# Substitutions in an antibody Fv against a halobacterial ABM domain-containing protein

The target was an ABM domain-containing protein from Halobacteria: MADIVLTRQKVSDGKVPRLKEWMSEIQNREDEAIETLKGGMHAETAFLEHTEDGDFLVYYMKADDIEQAYKAFEDSPHEIDKEHKAVMRDVLETGENVGDFELLYHLSNPEQR

The starting Fv, numbered sequentially along its heavy (H:) and light (L:) chains, was: VH: QVQLQESGPGLVKPSETLSLTCTVSGFSIYIYAWHWVRQAPGKGLEWLGVIASYGITDYNTPFTSRLTISVDTSKNQFSLKLSSVTAADTAVYYCAREKKGALLHWGQGTLVTVSS VL: EIVLTQSPDFQSVTPKEKVTITCRASQSVSNKLHWYQQKPDQSPKLLIKHASTLQSGIPSRFSGSGSGTDFTLTINSLEAEDAATYYCQQSYGRTYTFGQGTKLEIK

Predicted complex (target, then binder):
């Protein structure tokens, strides 16, 4: 079955505007971004969480094999992925996943294929 | 159960590149932060650097020109390369996994001697 | 660079007594200060995280306190197996640093 992952990474103080600008650019380059999902990524969704302890980038990811998806991203020839890595290096505090999520269940409506 | 194991040559000649690999088992490597720390004989712990997702790295200031830390997700490994070594780089090298700033899991350490 | 200075460098102590080790940071590190124990020929072991939180599996005789620049590790009733070198480490900056270490020996 597909892998479901939720990650949470702290955004550096003052970097939320740059993060939002980049996320908007990904949406403007949607065709290019969707091309990077070939190879088993079913869905990728990013949220910005605002808390008293700072702002966090939260990713939901659904993939055939998340370890293979990480490898594909690491080795990606796509320019948008190289740019994404550069932006993340600029805006994330350390890049560590600080989320501690346990998947309880996942449902997909087969008629929404 | 997370386990880390350092590997690489125990002897490196001066001016050459020290190269070590940390193999991680029992845990996916990509989304966490992984550190190298060293300890010269009879001395204290010295932090070298960290790599996390997206290849985000930070290196201890004296090492920024000589140190490269990288990850190989397919092998579940991360690596250290330290160029232009001298006798001062002789140390036990540890790999470690961070959890929210603290270094929770450590490898057993590997001694690297820099000698002609 | 945030420098961590430990005191004392060395202490010879009697079992059952209280031991206090201090760590002073060159600037505030908030609560991002962690303590490790290292026995001869072994890897460091995390004792205390975030100034005062005892790591799972560590005996309750170990405790930590402090914030900002001044931190303390306390062993309330020293046991023979506590002979080791102790390090503080900060994670407030993008580059981490360790204190120089405090060696405890049993009299």
């Amino acid at each position: 079955m597909a892998d479901i992952v939720l990650t949470r990474q702290k955004v550096s103080d003052g970097k939320v505007p740059r993060l939002k600008e980049w996320m908007s650019e990904i949406q403007n380059r949607e065709d290019e971004a969707i091309e990077t999902l070939k190879g088993g990524m079913h869905a990728e969704t990013a949220f910005l969480e605002h808390t008293e302890d700072g702002d966090f980038l939260v990713y939901y990811m659904k993939a055939d094999d998340i370890e293979q998806a990480y490898k594909a991203f690491e080795d990606s020839p796509h320019e948008i992925d190289k740019e994404h890595k550069a932006v993340m290096r600029d805006v994330l505090e350390t890049g560590e996943n600080v989320g501690d999520f346990e998947l309880l269940y996942h449902l997909s409506n087969p008629e929404q294929r | 159960q997370v386990q880390l194991q350092e590997s690489g040559p125990g002897l490196v000649k001066p001016s050459e590149t020290l190269s070590l690999t940390c193999t991680v088992s029992g845990f996916s490597i990509y989304i966490y932060a992984w550190h190298w720390v060293r300890q010269a004989p009879g001395k204290g712990l010295e932090w070298l650097g960290v790599i996390a997702s997206y290849g985000i790295t930070d290196y201890n200031t004296p090492f920024t020109s000589r140190l490269t830390i990288s990850v190989d997700t397919s092998k579940n490994q991360f690596s250290l390369k330290l160029s232009s070594v001298t006798a001062a780089d002789t140390a036990v090298y540890y790999c470690a996994r961070e959890k929210k700033g603290a270094l929770l899991h450590w490898g057993q350490g590997t001694l690297v001697t820099v000698s002609s | 660079e945030i420098v961590l200075t430990q005191s004392p460098d060395f202490q010879s102590v009697t079992p059952k007594e209280k031991v206090t080790i201090t760590c002073r940071a060159s600037q505030s590190v908030s609560n991002k200060l962690h303590w490790y124990q290292q026995k001869p020929d072994q890897s460091p072991k995390l004792l205390i995280k975030h100034a005062s939180t005892l790591q799972s599996g560590i005996p309750s005789r170990f405790s930590g306190s402090g914030s900002g620049t001044d931190f303390t590790l306390t062993i309330n009733s020293l046991e023979a197996e506590d002979a080791a070198t102790y390090y503080c480490q900060q994670s407030y900056g993008r580059t981490y640093t360790f204190g120089q270490g405090t060696k405890l020996e049993i009299k």

All structures and binding effects described here were computed, and none were measured.

## Trial 1: H:Asp58Ser

H:Asp58Ser was predicted to be beneficial and was carried forward. Neither side chain at this CDR-H2 position made a lasting contact with the target, so the contacts did not explain the gain.

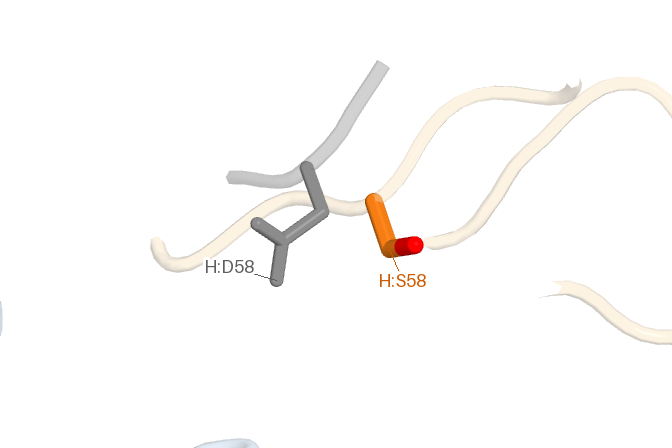
H:Asp58Ser, with the old side chain gray and the new one orange; target residues, blue in close-ups, are too distant to appear here. Only one of the repeated predictions is pictured each time, with dashes for its possible hydrogen bonds; a bond that most other predictions lack is treated as absent in the text.

## Trial 2: H:Ser53Gln and H:Tyr54Gln

With H:Ser53Gln and H:Tyr54Gln, predicted affinity was far lower than for the best design so far. In CDR-H2, H:Ser53 had hydrogen-bonded to the target's Gln9 and Gly95 backbone. H:Tyr54 had nestled against target Phe73, Lys85, Met88 and Leu92, its backbone hydrogen-bonding to Arg89. The variant could not be placed reliably, and this trial could not separate the two effects.

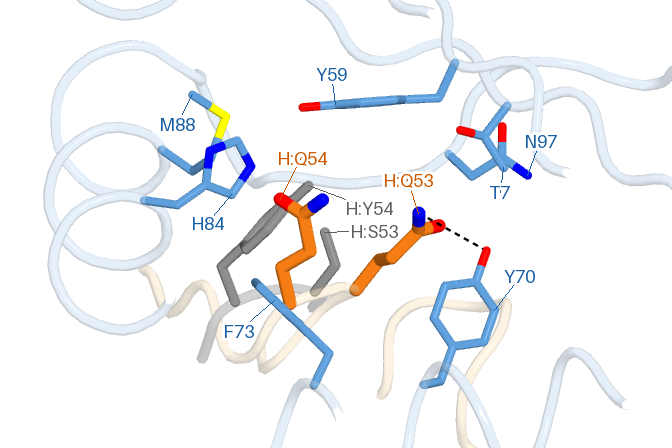
H:Ser53Gln and H:Tyr54Gln, with target residues including Tyr59, Phe73 and Met88.

## Trial 3: H:Ile31Phe and H:Ser53Phe

Combining H:Ile31Phe with H:Ser53Phe made the modelled interaction much weaker. H:Ile31 in CDR-H1 had touched target Thr7 and Asn97, sharing a backbone hydrogen bond with the latter, while H:Ser53 had bonded to target Gln9 and Gly95. No dependable binding mode emerged. Crowding by either ring, or loss of the serine hydroxyl, may have been responsible.

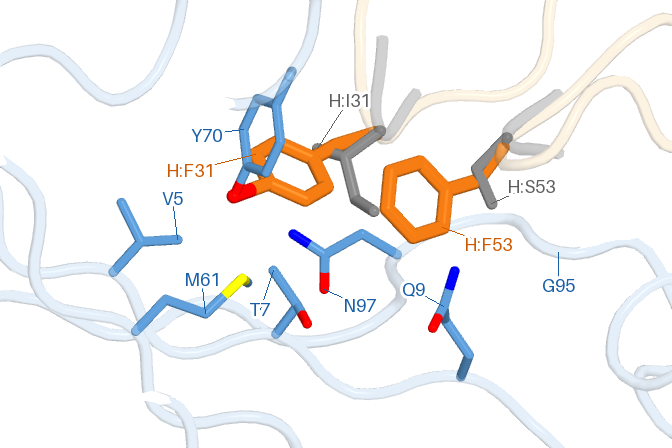
H:Ile31Phe and H:Ser53Phe, with target residues including Thr7, Gln9, Gly95 and Asn97.

## Trial 4: H:Ala33Arg and H:Glu98Arg

H:Ala33Arg and H:Glu98Arg together were predicted to stabilize the complex, and both joined H:Ser58 in the best design so far. H:Glu98 in CDR-H3 had held a negative charge beside target Glu96. Arginine instead formed a salt bridge with it and a hydrogen bond to the target's Asn97 backbone. In CDR-H1, H:Ala33 had touched target Glu96, whereas H:Arg33 found no steady partner.

The Fv also shifted. H:Ile31 lost its hold on target Asn97, H:Tyr30 gained contact with target Lys71 and Glu74, and H:Ser28 traded its hydrogen bond to target Glu67 for simple packing. Turning repulsion into attraction plausibly helped, although neither substitution was tested alone.

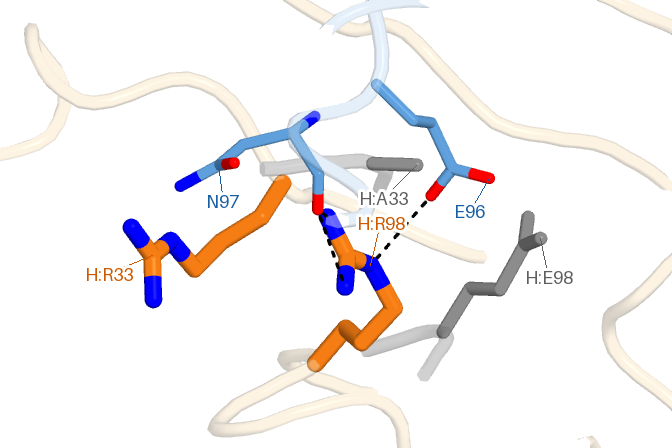
H:Ala33Arg and H:Glu98Arg, with target Glu96 and Asn97.

## Trial 5: H:Ser28Asn and H:Ser58Tyr

The pairing of H:Ser28Asn and H:Ser58Tyr was predicted to be strongly deleterious. H:Ser28 in CDR-H1 had rested against target Glu67, and H:Ser58 had only grazed target Thr94. Either larger side chain may have been hard to accommodate, but the new complex was too uncertain to tell.

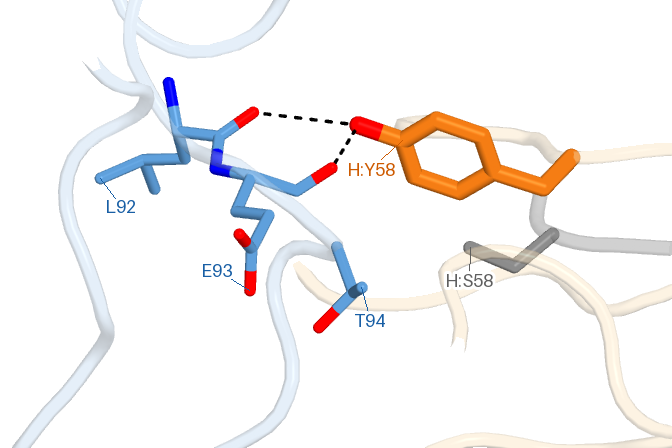
H:Ser58Tyr beside target Leu92, Glu93 and Thr94.

## Trial 6: H:Ile31Glu and H:Arg98Gln

After H:Ile31Glu and H:Arg98Gln, predicted affinity was much lower. H:Ile31 had lain against target Tyr70, and H:Arg98 had paired with target Glu96. No reliable structure was obtained. Adding a negative charge while removing a positive one probably suited this acidic surface poorly.

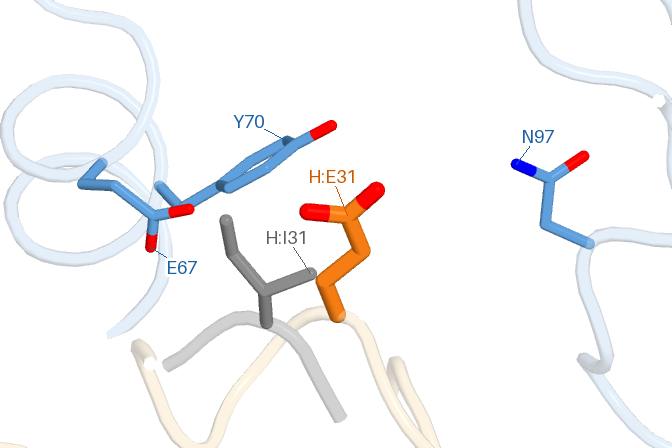
H:Ile31Glu with target Glu67, Tyr70 and Asn97.

## Trial 7: H:Tyr30Phe

H:Tyr30Phe weakened the modelled interaction. At this CDR-H1 position, phenylalanine met target Tyr70, Lys71 and Glu74 just as tyrosine had. The contacts therefore did not reveal why removing the hydroxyl mattered.

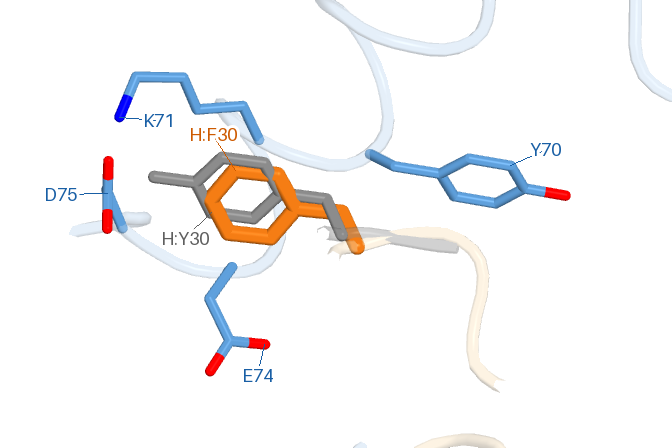
H:Tyr30Phe with target Tyr70, Lys71, Glu74 and Asp75.

## Trial 8: H:Ile31Tyr

H:Ile31Tyr was predicted to destabilize the complex severely. Isoleucine had leaned on Tyr70 in a target helix, and with tyrosine the Fv had no well-defined placement. A large aromatic ring may not have fitted, a reading consistent with the phenylalanine variant in trial 3.

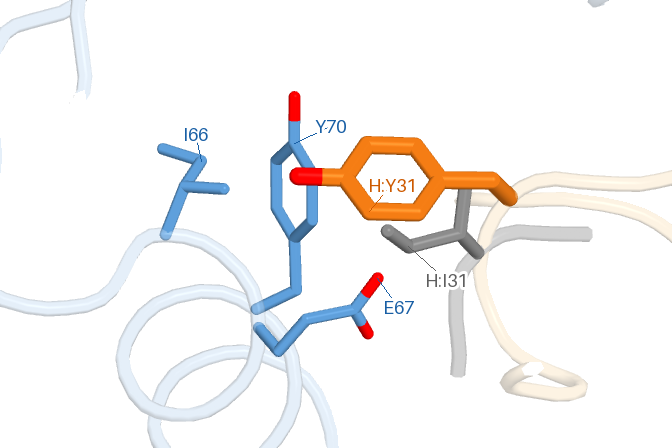
H:Ile31Tyr near target Ile66, Glu67 and Tyr70.

## Trial 9: H:Ile56Asn and L:Tyr92Gly

Introducing H:Ile56Asn and L:Tyr92Gly left predicted affinity far lower. H:Ile56 in CDR-H2 had sat against target Arg89, Leu92 and Thr94. Asparagine kept Arg89 and Thr94, reached Gly95 and hydrogen-bonded to the Met88 backbone, but lost Leu92. H:Ser58 settled against target Thr94, while the CDR-L3 substitution removed a glancing contact with target Asp53.

New polar contacts may have been poor compensation for hydrophobic packing, though glycine could also have loosened CDR-L3.

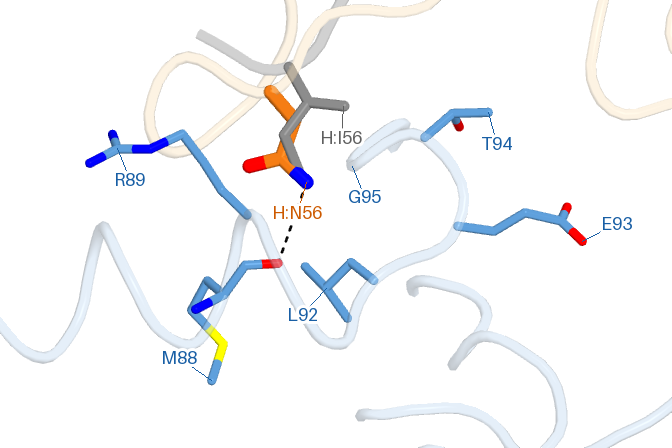
H:Ile56Asn among target residues including Met88, Arg89, Leu92 and Thr94.

## Trial 10: L:Asn31Lys

L:Asn31Lys was predicted to be roughly neutral and was not kept. This CDR-L1 position had no persistent target contact before or after, so the added positive charge apparently had nothing to pair with.

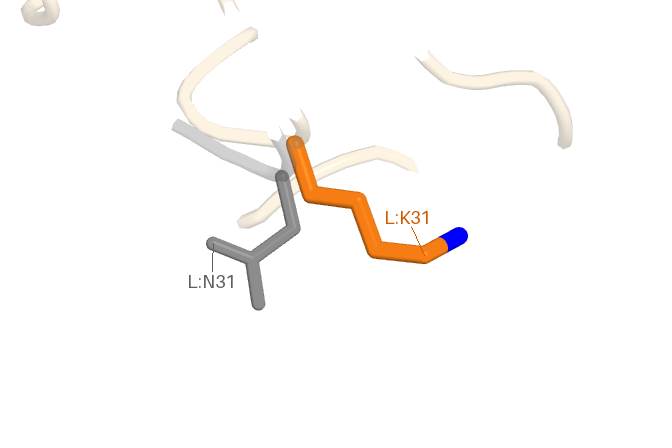
L:Asn31Lys, with no target residue near enough to be drawn.

## Trial 11: H:Tyr54Met

With H:Tyr54Met, the modelled interaction became much weaker. Tyrosine had fitted against target Phe73, Lys85, Met88 and Leu92, whereas the methionine variant gave no trustworthy arrangement. Hydrophobic character alone seemed insufficient, perhaps because a flexible chain could not replace a broad, rigid ring.

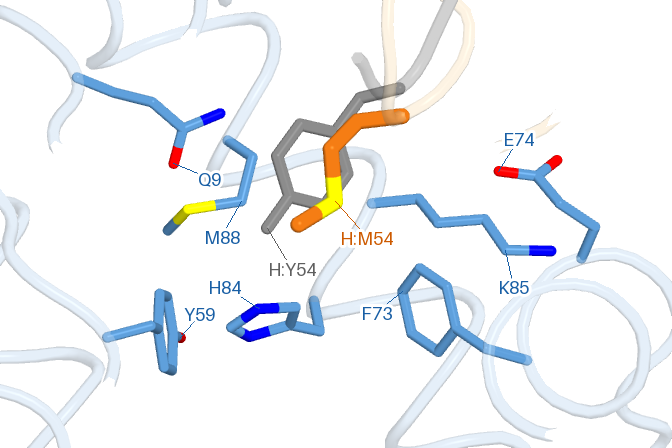
H:Tyr54Met amid target residues including Phe73, Lys85 and Met88.

## Trial 12: H:Arg98Gln

On its own, H:Arg98Gln was predicted to be highly deleterious. Arginine had supplied the salt bridge to target Glu96 and the hydrogen bond to the Asn97 backbone. Glutamine's contacts could not be established, but losing the charge probably contributed. This substitution alone could have accounted for a loss like that in trial 6.

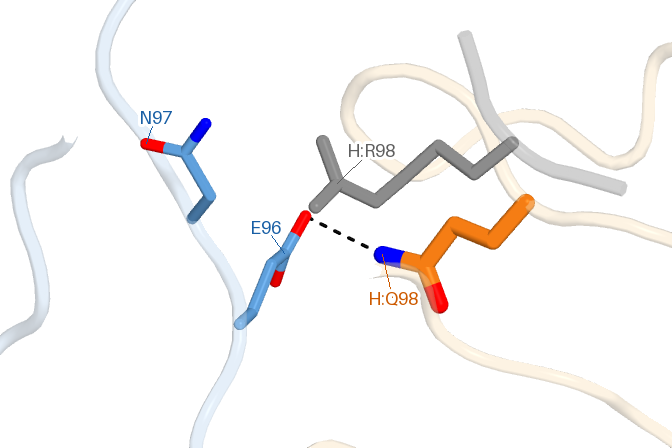
H:Arg98Gln beside target Glu96 and Asn97.

## Trial 13: H:Tyr30Leu and H:Arg98Leu

H:Tyr30Leu with H:Arg98Leu lowered predicted affinity. H:Leu30 retained target Lys71 but lost Tyr70 and Glu74. H:Leu98 still touched target Glu96, without the salt bridge or the bond to Asn97. The decline was smaller than with H:Gln98, suggesting that the salt bridge was helpful but that nonpolar packing could partly stand in for it.

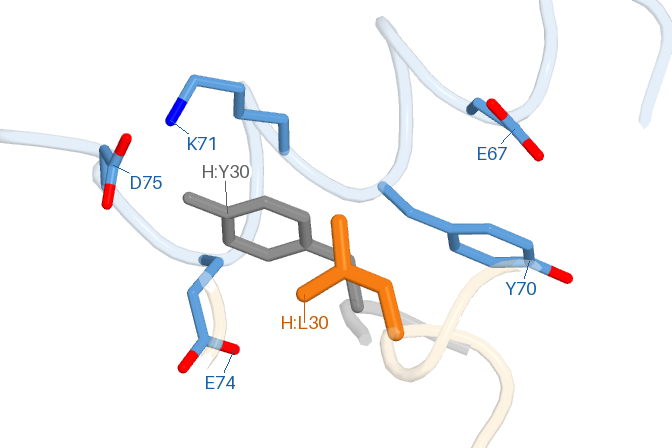
H:Tyr30Leu with target residues including Tyr70, Lys71 and Glu74.

## Trial 14: H:Ala52Tyr and L:Lys32Arg

Together, H:Ala52Tyr and L:Lys32Arg were predicted to destabilize the complex greatly. H:Ala52 in CDR-H2 had lain against the target loop at Gly95 and Glu96, while L:Lys32 in CDR-L1 had no stable partner. The variant's position was unresolved. Crowding by tyrosine was a plausible cause, but its effect was not isolated.

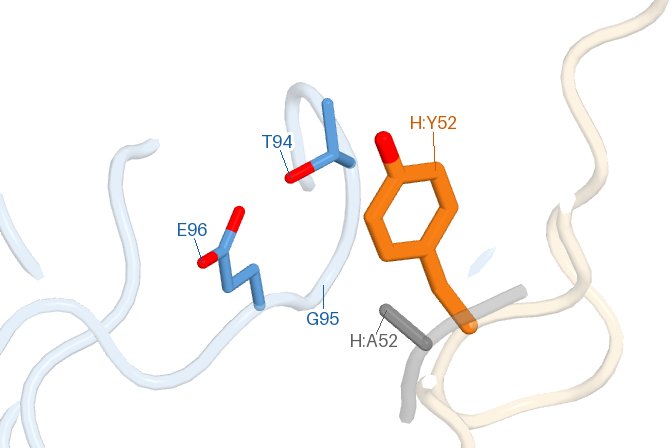
H:Ala52Tyr next to target Thr94, Gly95 and Glu96.

## Trial 15: L:Tyr96Asn

L:Tyr96Asn gave a weaker modelled interaction. The CDR-L3 tyrosine had touched and hydrogen-bonded to target Glu96, which the shorter asparagine apparently could not reach. H:Arg98 also lost its bond to the target's Asn97 backbone, hinting that the light chain helped position the heavy chain here.

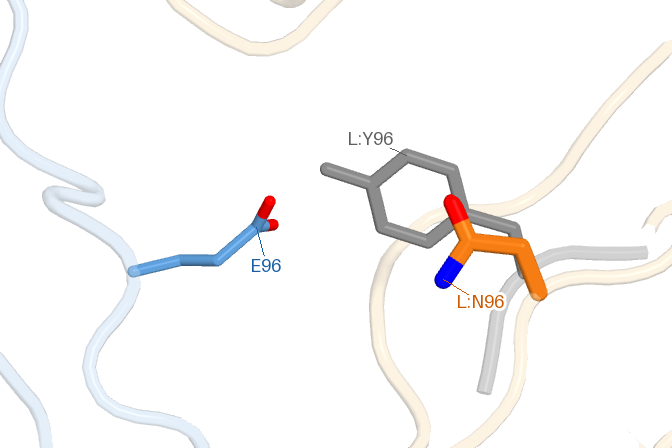
L:Tyr96Asn with target Glu96.

## Trial 16: H:Tyr30Arg and H:Ile56Val

For H:Tyr30Arg plus H:Ile56Val, predicted affinity was far lower. H:Tyr30 had contacted target Tyr70, Lys71 and Glu74, and H:Ile56 had covered target Arg89, Leu92 and Thr94. No convincing complex emerged. Losing the ring, trimming the isoleucine, or both could have impaired packing.

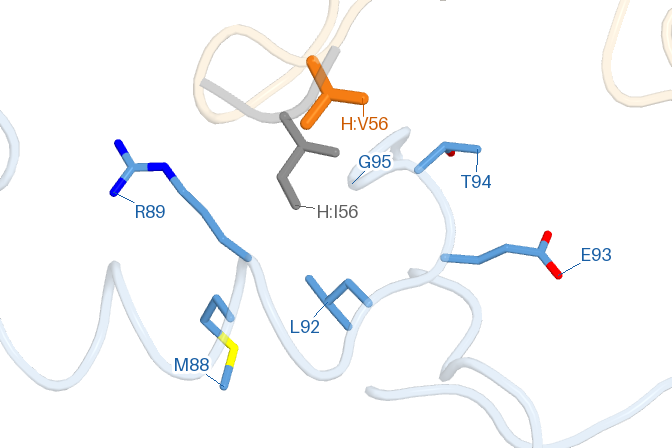
H:Ile56Val with target residues including Arg89, Leu92 and Thr94.

## Trial 17: H:Ser53Gln

H:Ser53Gln alone made the modelled interaction stronger and was carried forward. Glutamine preserved the hydrogen bond to target Gln9 but gave up serine's packing and hydrogen bonds with Gly95, so the contacts did not readily explain the gain. The result pointed to H:Tyr54Gln as the likelier problem in trial 2, although that trial began from an earlier design.

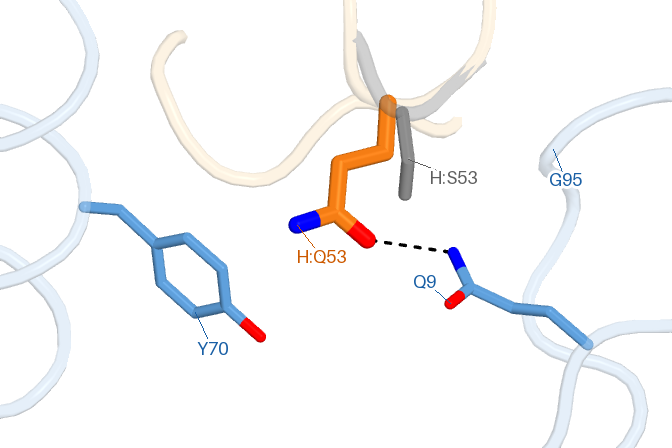
H:Ser53Gln with target Gln9, Tyr70 and Gly95.

## Trial 18: H:Tyr30Thr

H:Tyr30Thr was predicted to be deleterious. Threonine kept tyrosine's contacts with target Tyr70, Lys71 and Glu74, leaving the cause unclear. Taken with trial 7, it suggested that neither a ring nor a hydroxyl alone matched tyrosine.

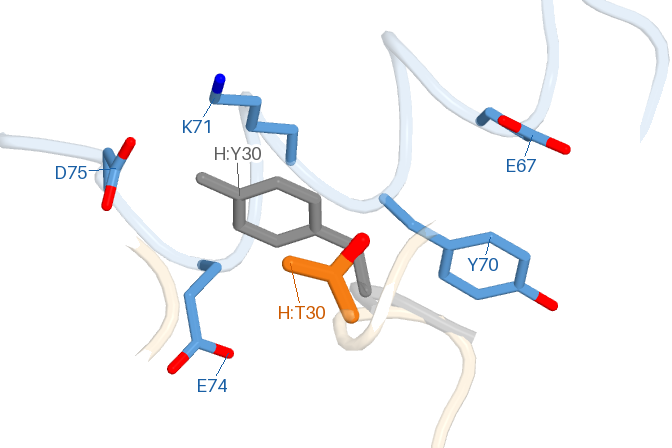
H:Tyr30Thr with target residues including Tyr70, Lys71 and Glu74.

## The final design

The best design overall came from trial 17 and carried H:Ala33Arg, H:Ser53Gln, H:Asp58Ser and H:Glu98Arg. Its predicted affinity was far higher than that of the starting Fv, and its interface was modelled with confidence.

Its sequence was: VH: QVQLQESGPGLVKPSETLSLTCTVSGFSIYIYRWHWVRQAPGKGLEWLGVIAQYGITSYNTPFTSRLTISVDTSKNQFSLKLSSVTAADTAVYYCARRKKGALLHWGQGTLVTVSS VL: EIVLTQSPDFQSVTPKEKVTITCRASQSVSNKLHWYQQKPDQSPKLLIKHASTLQSGIPSRFSGSGSGTDFTLTINSLEAEDAATYYCQQSYGRTYTFGQGTKLEIK

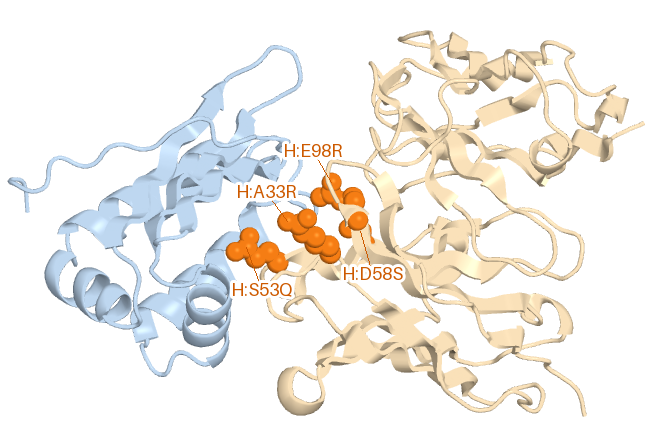
The whole final complex, with the target pale blue, the binder pale orange and the side chains that differ from the start as orange spheres.

## What this target wants from a binder

Around target Glu96, the predictions favored positive charge and hydrogen-bond donors: H:Arg98, introduced alongside H:Arg33, and L:Tyr96. H:His35 also bonded to that glutamate in the final model, but was never varied.

Along the target's helices and the adjoining loop, they favored tyrosine at H:30 and H:54 and aliphatic isoleucine at H:31 and H:56, although H:56 was changed only in pairs. At H:53, a polar partner for target Gln9 was preferred, with glutamine ahead of serine.

The predictions argued against an aromatic ring at H:31, glutamine at H:98, and replacing the tyrosines at H:30, H:54 or L:96. Paired substitutions suggested, less firmly, avoiding negative charge at H:98 and bulky side chains at H:52 and H:58.